Our target is an amidohydrolase from Actinomycetes, possibly a single domain of it: MIIDAHVQLWTADSLWAAAARHPRVRRDHDVDALRASLAASEVDACVLVEAGPGTSADTTRCLEIAAWTPWAVGVVGWAPLTDPDLGDIIGKHRAEPGGQHLVALQERVYELEEDFLDRPGTRAGLTAVAECGLAIELAVRTEQLPSVARLAEAMPGARIVLQQAGSPWVTGGAEGLAEWQRGIEPVAACGNVRAKLSGLVTLAHWDRWSVDDLRPYVDHAVEVFGARRLMFGSDWPTSELAATYPESLRAIASLLGGLHRDVFAETAVSTYQLELSDVRPAGPR

Our starting design is a minibinder of 66 residues: MTKEEKKKAKEIIKEFHDKGLDEYLEVFYPPLSYRAPKLIEKMNISEEDKEKMRFLLKMFKKELRE

Predicted structure:
Amino acid sequence: MIIDAHVQLWTADSLWAAAARHPRVRRDHDVDALRASLAASEVDACVLVEAGPGTSADTTRCLEIAAWTPWAVGVVGWAPLTDPDLGDIIGKHRAEPGGQHLVALQERVYELEEDFLDRPGTRAGLTAVAECGLAIELAVRTEQLPSVARLAEAMPGARIVLQQAGSPWVTGGAEGLAEWQRGIEPVAACGNVRAKLSGLVTLAHWDRWSVDDLRPYVDHAVEVFGARRLMFGSDWPTSELAATYPESLRAIASLLGGLHRDVFAETAVSTYQLELSDVRPAGPR
Amino acid sequence: MTKEEKKKAKEIIKEFHDKGLDEYLEVFYPPLSYRAPKLIEKMNISEEDKEKMRFLLKMFKKELRE
């Protein structure tokens, strides 16, 4: 069983599709394109991550897709964390078609103030997310990693997932690595934090990266988190800015010495509490 | 983002591809885009092209919020 824990669906009309050098990104990345990419690399299942601009509509869309898609085994949604009705919002999503696939809510913290995760209103919302049995998923700037560590320490019962390994500045050379190491180590010391090895190629130079550019980050993540708290995510289709789907998969697999069972399956299953009994693989196995 | 703003942004992006300046567009990737203002000012490109980059930064931020 191979699980891609981080895929999104978006259209060719985005500025990112226009910014891409390669024509592969300038097409719609719908469910059929995703299935083809997963099948071509023999990936059995995925977790869909909402890609909307801070509204419930994309969460609803991802849940509906998961209802019809037996290899889409989980959905990471979005809801406004400071809304006092957050519990009701989560409940409404769970009642929608495919609502049983809701496994986490994410926030794009990199767009927000450095103290956002420390605010009482945010903490109340994150508590509600955890009390609903959902993981808390965060996309951060490297400088926000200390606030993630404080959150994890304050909420030891919460399952926290850090996207893109905490967004290291891969093109920043030795300084970028050292900055990220200082931030990520206190986060990884918290046993309730997991990290996605996702989208790292997009953090590098898109047309000239190599596996060696990623090695120091993957090696350090393994050292401080351990494989049981790391999970593979392609970050498809955004990763196609820098790599084909197979290249993204092979980059992480080669740095781990193969398709590590924890990183490519078991960590995602335990983190998101995935139900795999009815899964029908995206491609032939 | 208005339809006219999106059209202008796409035209600038195409211009950067045509001029071989497309690697500079990498600064707008959201987890790293907070670094973009300082990086743009240090780029070895014309002031006119820096103005285009500053416009693109605003447009990418609008797309994230919409």

The site combines helices and loops. On the target, a stretch from D13 to R21 offers the nonpolar L15, W16, A18 and A19 between two charged ends. Other segments of the target contribute the aromatic Y110, W169 and W206, along with L203 and the charged E111 and R141. The binder meets this surface with four helices and the loop between its second and third.

Every structure and every effect on binding here comes from computation, and none has been measured. We compare each variant with the incumbent, the best design so far, beginning with the starting sequence.

We open with E66D, which is predicted to be harmless. This is the binder's C-terminal residue, and both glutamate and aspartate only graze the target's P53. Shortening a side chain with so little involvement, while keeping its charge, presumably disturbs very little. A tie does not displace the incumbent, so E66 stays.

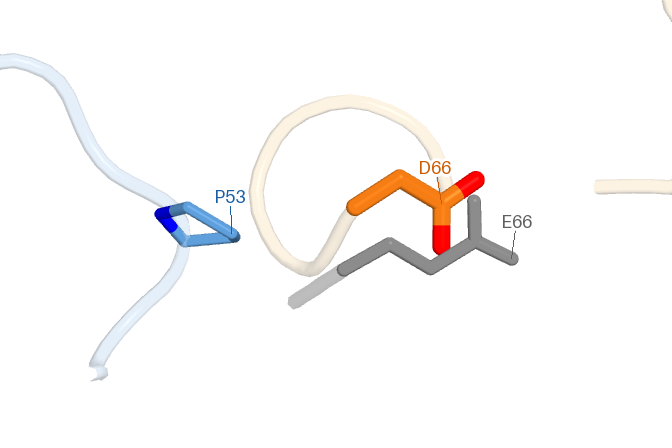
E66D beside target P53, with the old side chain in gray, the new one in orange and the target in blue. Each close-up shows one of several predicted models, with close polar atoms joined by dashes; the description keeps to bonds found in a majority of the models.

With L25E/E63R, the modelled interface deteriorates sharply. In the incumbent, L25 rests on target A19, while E63 lies against target S14 and L15 and hydrogen-bonds to the backbone of the latter. In the variant the binder shifts. Its E25 reaches target H22 and W206, its R63 sits near the like charge of target R21, and its M1 and K6 lose contacts with target L15 and D13. Either change could be responsible, and neither is kept.

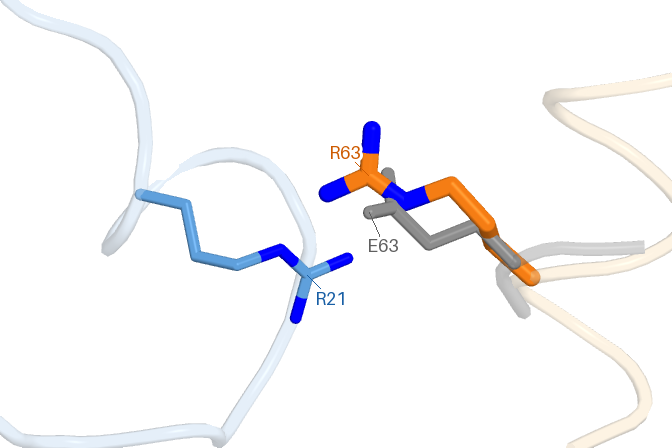
E63R near target R21, with the old binder superimposed on the new pose.

The variant F60I/E63I is expected to be a much weaker binder. The binder's F60 normally leans on target L15 and W16, right beside the hydrogen bond made by binder E63. Isoleucine supplies neither a broad ring nor a polar group, which may leave the fourth helix without a foothold. However, the variant cannot be placed reliably on the target, so we have no new contacts to examine. The incumbent stands.

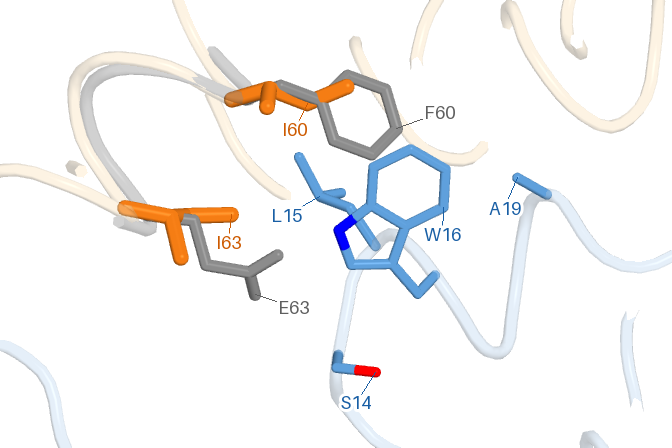
F60I/E63I superimposed on the earlier design's pose, with target S14, L15, W16 and A19.

Next door, L64F is expected to leave affinity about where it was. The binder's leucine touches target E111, whereas phenylalanine meets target W16. An aromatic neighbour suits a ring, but this looks like one contact traded for another without net gain, and we retain leucine.

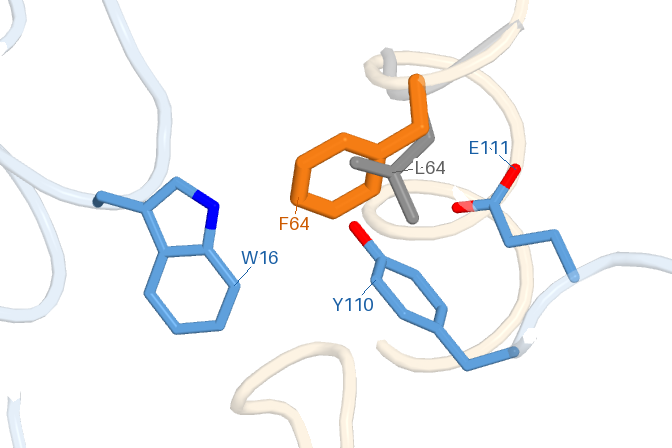
L64F with target W16, Y110 and E111.

On the second helix, E26K is predicted to weaken binding. The binder's glutamate lies against target H205 and W206, hydrogen-bonding to the histidine and to the tryptophan's backbone. Lysine still touches target W206 and forms a salt bridge with target D207, but it gives up those hydrogen bonds and brings a positive charge close to target R21. Binder H17 and L32 also lose some packing. The new salt bridge apparently cannot cover these costs, and the change is dropped.

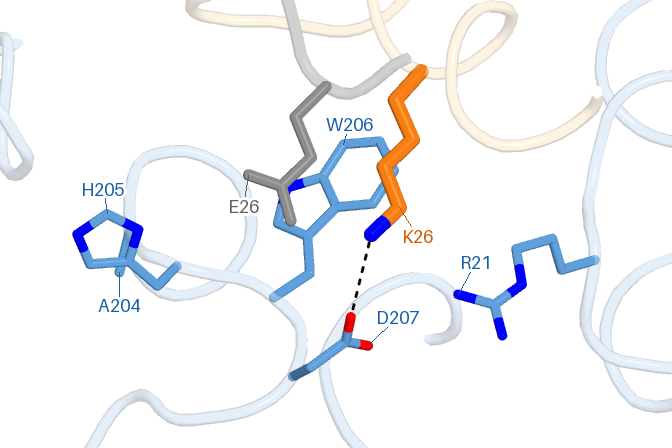
E26K among target R21, A204, H205, W206 and D207.

In the binder's central loop, L32A leaves the modelled interface about as good as before. Leucine contacts target W169 and L203, while alanine has no lasting partner. The pose adjusts, bringing binder Y29 against target A20 and binder Y34 against target Y110 and S167, although binder P30 and L64 lose contacts. That rearrangement may compensate for the missing side chain. The incumbent is unchanged.

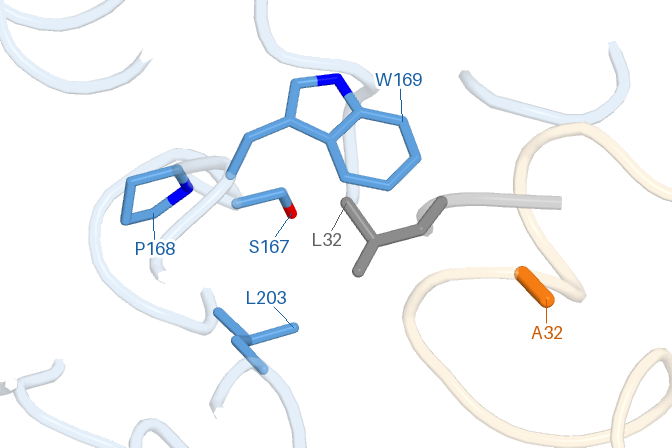
L32A with target S167, P168, W169 and L203.

Y34W is predicted to be harmless. At the start of the binder's third helix, tyrosine lies against target R141 and E143. Tryptophan keeps the arginine and exchanges the glutamate for target Y110, while binder L64 gains a backbone hydrogen bond with target G54. Either ring seems able to serve beside the arginine, and we continue with tyrosine.

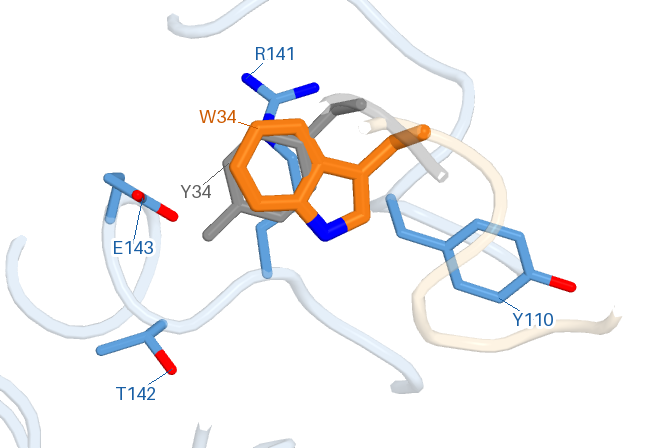
Y34W beside target Y110, R141, T142 and E143.

The same substitution in the loop, Y29W, is expected to give neither a stronger nor a weaker binder. Tyrosine touches target T202, L203 and T238 and hydrogen-bonds to target D235. Tryptophan instead settles among target W16, A19, A20, W206 and L241. Those are good nonpolar surroundings for an indole, but the lost hydrogen bond and the packing lost by binder H17, P30 and L32 may cancel the benefit. It is not carried forward.

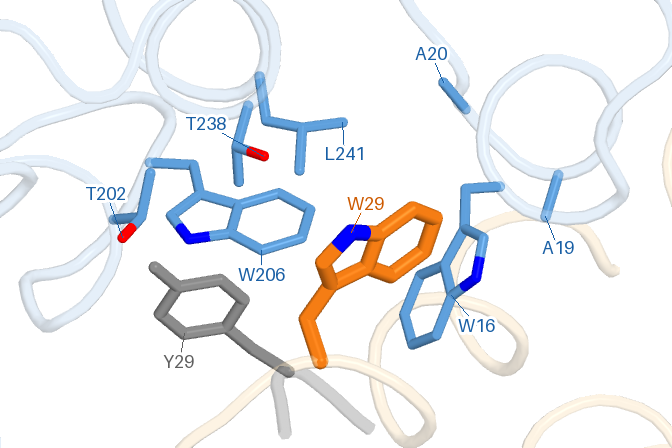
Y29W among target W16, A19, A20, T202, W206, T238 and L241.

A charge reversal, E23R, has essentially no effect on predicted binding. The binder's glutamate contacts target H205 and forms a salt bridge with target R208, whereas arginine merely brushes target R21. The pose shifts, with packing gained in some places and lost in others. Either the salt bridge is worth little or the shift makes up for it, and the incumbent remains.

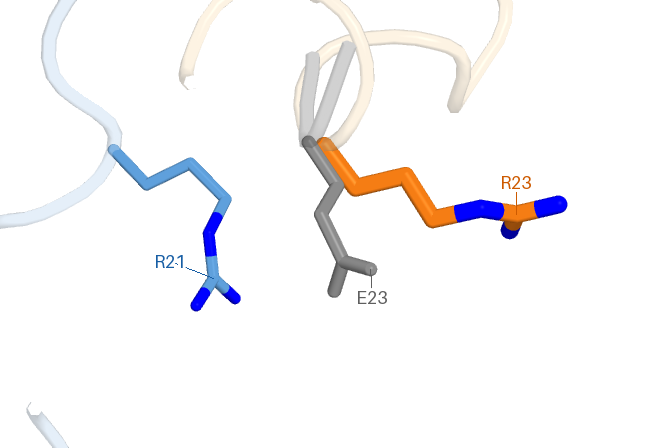
E23R near target R21, with the old binder overlaid on the new pose.

At the same position, E23S is also predicted to be harmless. Serine makes no consistent contact with the target, though others appear elsewhere, including a hydrogen bond from binder S33 to target E111. Two very different replacements now suggest that the original salt bridge is dispensable, as ion pairs competing with water often are. We still hold the starting design.

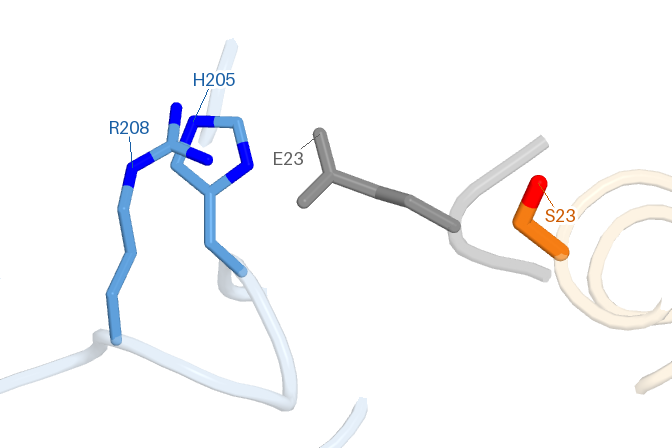
E23S with target H205 and R208.

Now E26D, which is expected to enhance affinity. Aspartate is one methylene shorter than glutamate. It gives up the hydrogen bonds to target H205 and W206, stays against that tryptophan, and forms a salt bridge with target R21, which binder D22 relinquishes. Binder Y29, P31 and Y34 gain packing, while binder L32 loses target L203. A plausible reading is that a short acid pairs well with the arginine that lysine would repel, and lets the neighbouring loop settle. This variant becomes the incumbent.

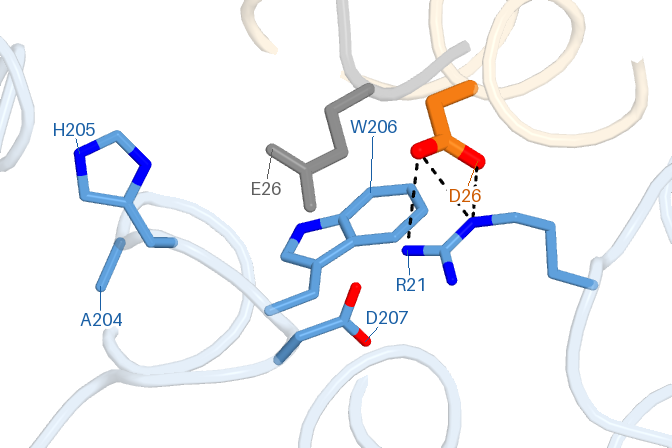
E26D among target R21, A204, H205, W206 and D207.

On that background, I13V neither improves nor worsens the modelled interface appreciably. The binder's isoleucine spans target L15, A18 and A19, and the smaller valine reaches only the alanines. Covering them appears to be enough, but there is no gain, so isoleucine stays.

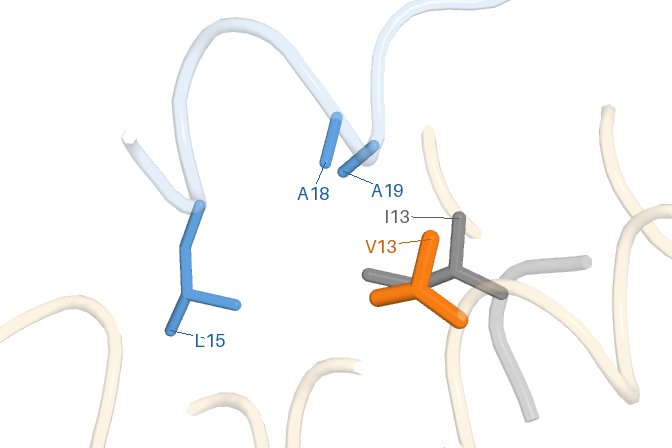
I13V against target L15, A18 and A19.

Back in the loop, L32F is predicted to strengthen binding. The incumbent's leucine touches only target W169, while phenylalanine reaches both W169 and L203. Nearby, binder P31 moves from target W169 to S167, and the fourth helix gains contacts with target W16 and R108. Since alanine was tolerated here earlier, leucine may have contributed little, whereas a broad ring can cover this nonpolar patch more fully. The new incumbent carries E26D/L32F.

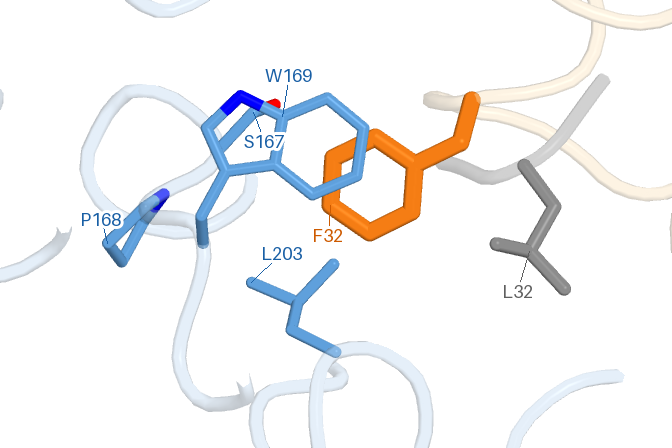
L32F with target S167, P168, W169 and L203.

With K10L/M43S, the modelled interface improves. The binder's K10 engages target D13 through a salt bridge and a hydrogen bond to its backbone, and leucine turns instead to target L15. Binder K6 also loses its salt bridge to target D13, while binder H17 gains a hydrogen bond to target R26. Binder position 43 has no persistent target contact before or after. Added nonpolar packing is an attractive explanation, but the changes arrive together and we cannot assign the credit. Both join the incumbent.

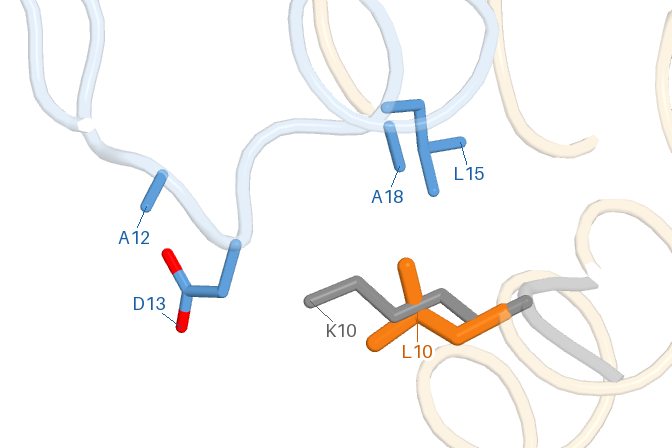
K10L beside target A12, D13, L15 and A18.

E63W is expected to reduce affinity. Tryptophan spreads over target S14, L15 and W16, but lacks the hydrogen bond that glutamate makes to the backbone of target L15. Despite some gains elsewhere, binder K6 and A9 come away from that leucine, and K6 loses its hydrogen bond to the backbone of target D13. The extra bulk seems a poor substitute for a well-placed polar group, and glutamate is retained.

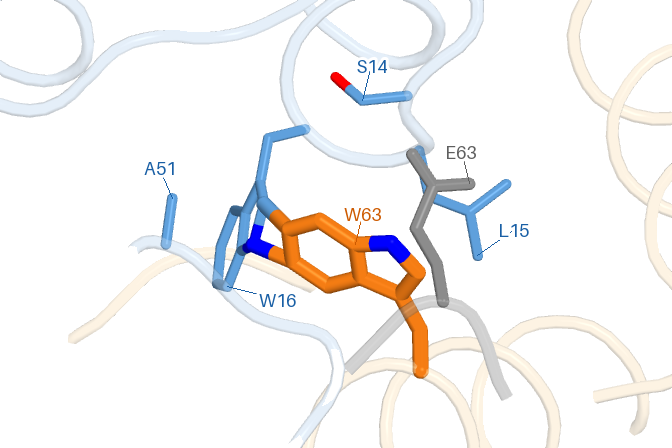
E63W with target S14, L15, W16 and A51.

The pair L10T/D26V is predicted to be very harmful. In the incumbent, L10 sits on target L15, and D26 pairs with target R21 while touching target W206. Threonine offers less nonpolar surface, valine cannot form a salt bridge, and both are beta-branched residues that helices tend to disfavor. These remain possibilities, because the variant yields no trustworthy bound arrangement and neither change is tested alone. Both are discarded.

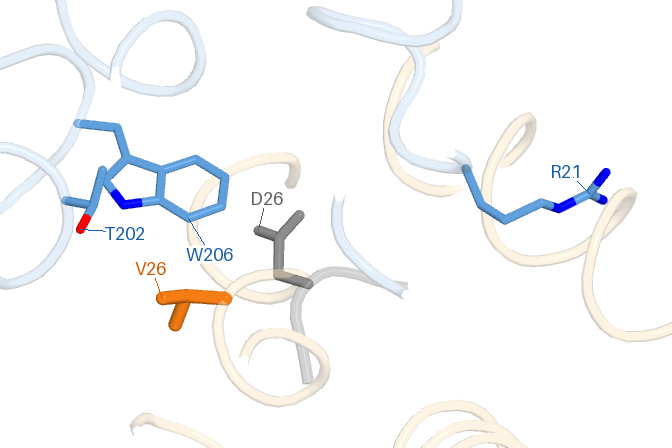
D26V with target R21, T202 and W206.

I13L is expected to leave affinity much the same. Like isoleucine, leucine contacts target L15, A18 and A19, although binder A9 and L10 lose touch with target L15. Together with the valine variant, this suggests that the position accepts several aliphatic shapes. We keep isoleucine.

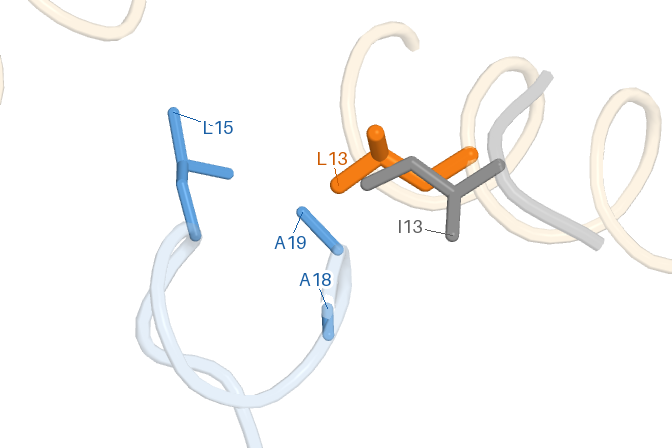
I13L against target L15, A18 and A19.

The best design overall therefore carries K10L/E26D/L32F/M43S. Its interface is modelled with confidence, and it is expected to be a much stronger binder than the start. Its sequence is: MTKEEKKKALEIIKEFHDKGLDEYLDVFYPPFSYRAPKLIEKSNISEEDKEKMRFLLKMFKKELRE

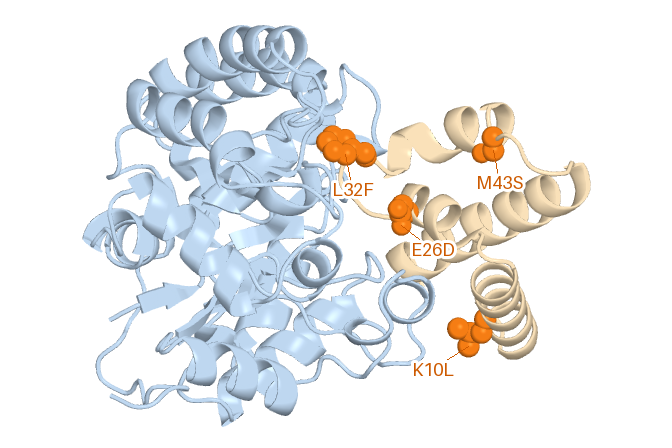
The whole final complex, with the target in pale blue, the binder in pale orange and the side chains of K10L/E26D/L32F/M43S as orange spheres.

So what does this target want? The predictions most clearly favor a short acid at binder position 26, paired with target R21 beside W206, and a phenylalanine at binder position 32, spanning target W169 and L203. Each is supported by a single change. They also favor keeping glutamate at binder position 63, where it hydrogen-bonds to the backbone of target L15, since every variant that replaces it fares worse.

Around those positions, the favored design covers the target's nonpolar stretch from L15 to A19 with binder L10, I13, L25 and F60. The evidence for binder L10, L25 and F60 comes from paired changes, as does that for S43, so their individual worth is uncertain. Binder positions 29 and 34 provide aromatic packing with either tyrosine or tryptophan, position 13 accepts valine or leucine as well, and positions 23, 64 and 66 tolerate the replacements tried.

The predictions argue against a positive charge at binder position 26 and against trading the hydrogen bond at position 63 for bulk. Above all, they disfavor variants that remove one of those acids while also altering a nonpolar residue that faces the target's L15 to A19 stretch.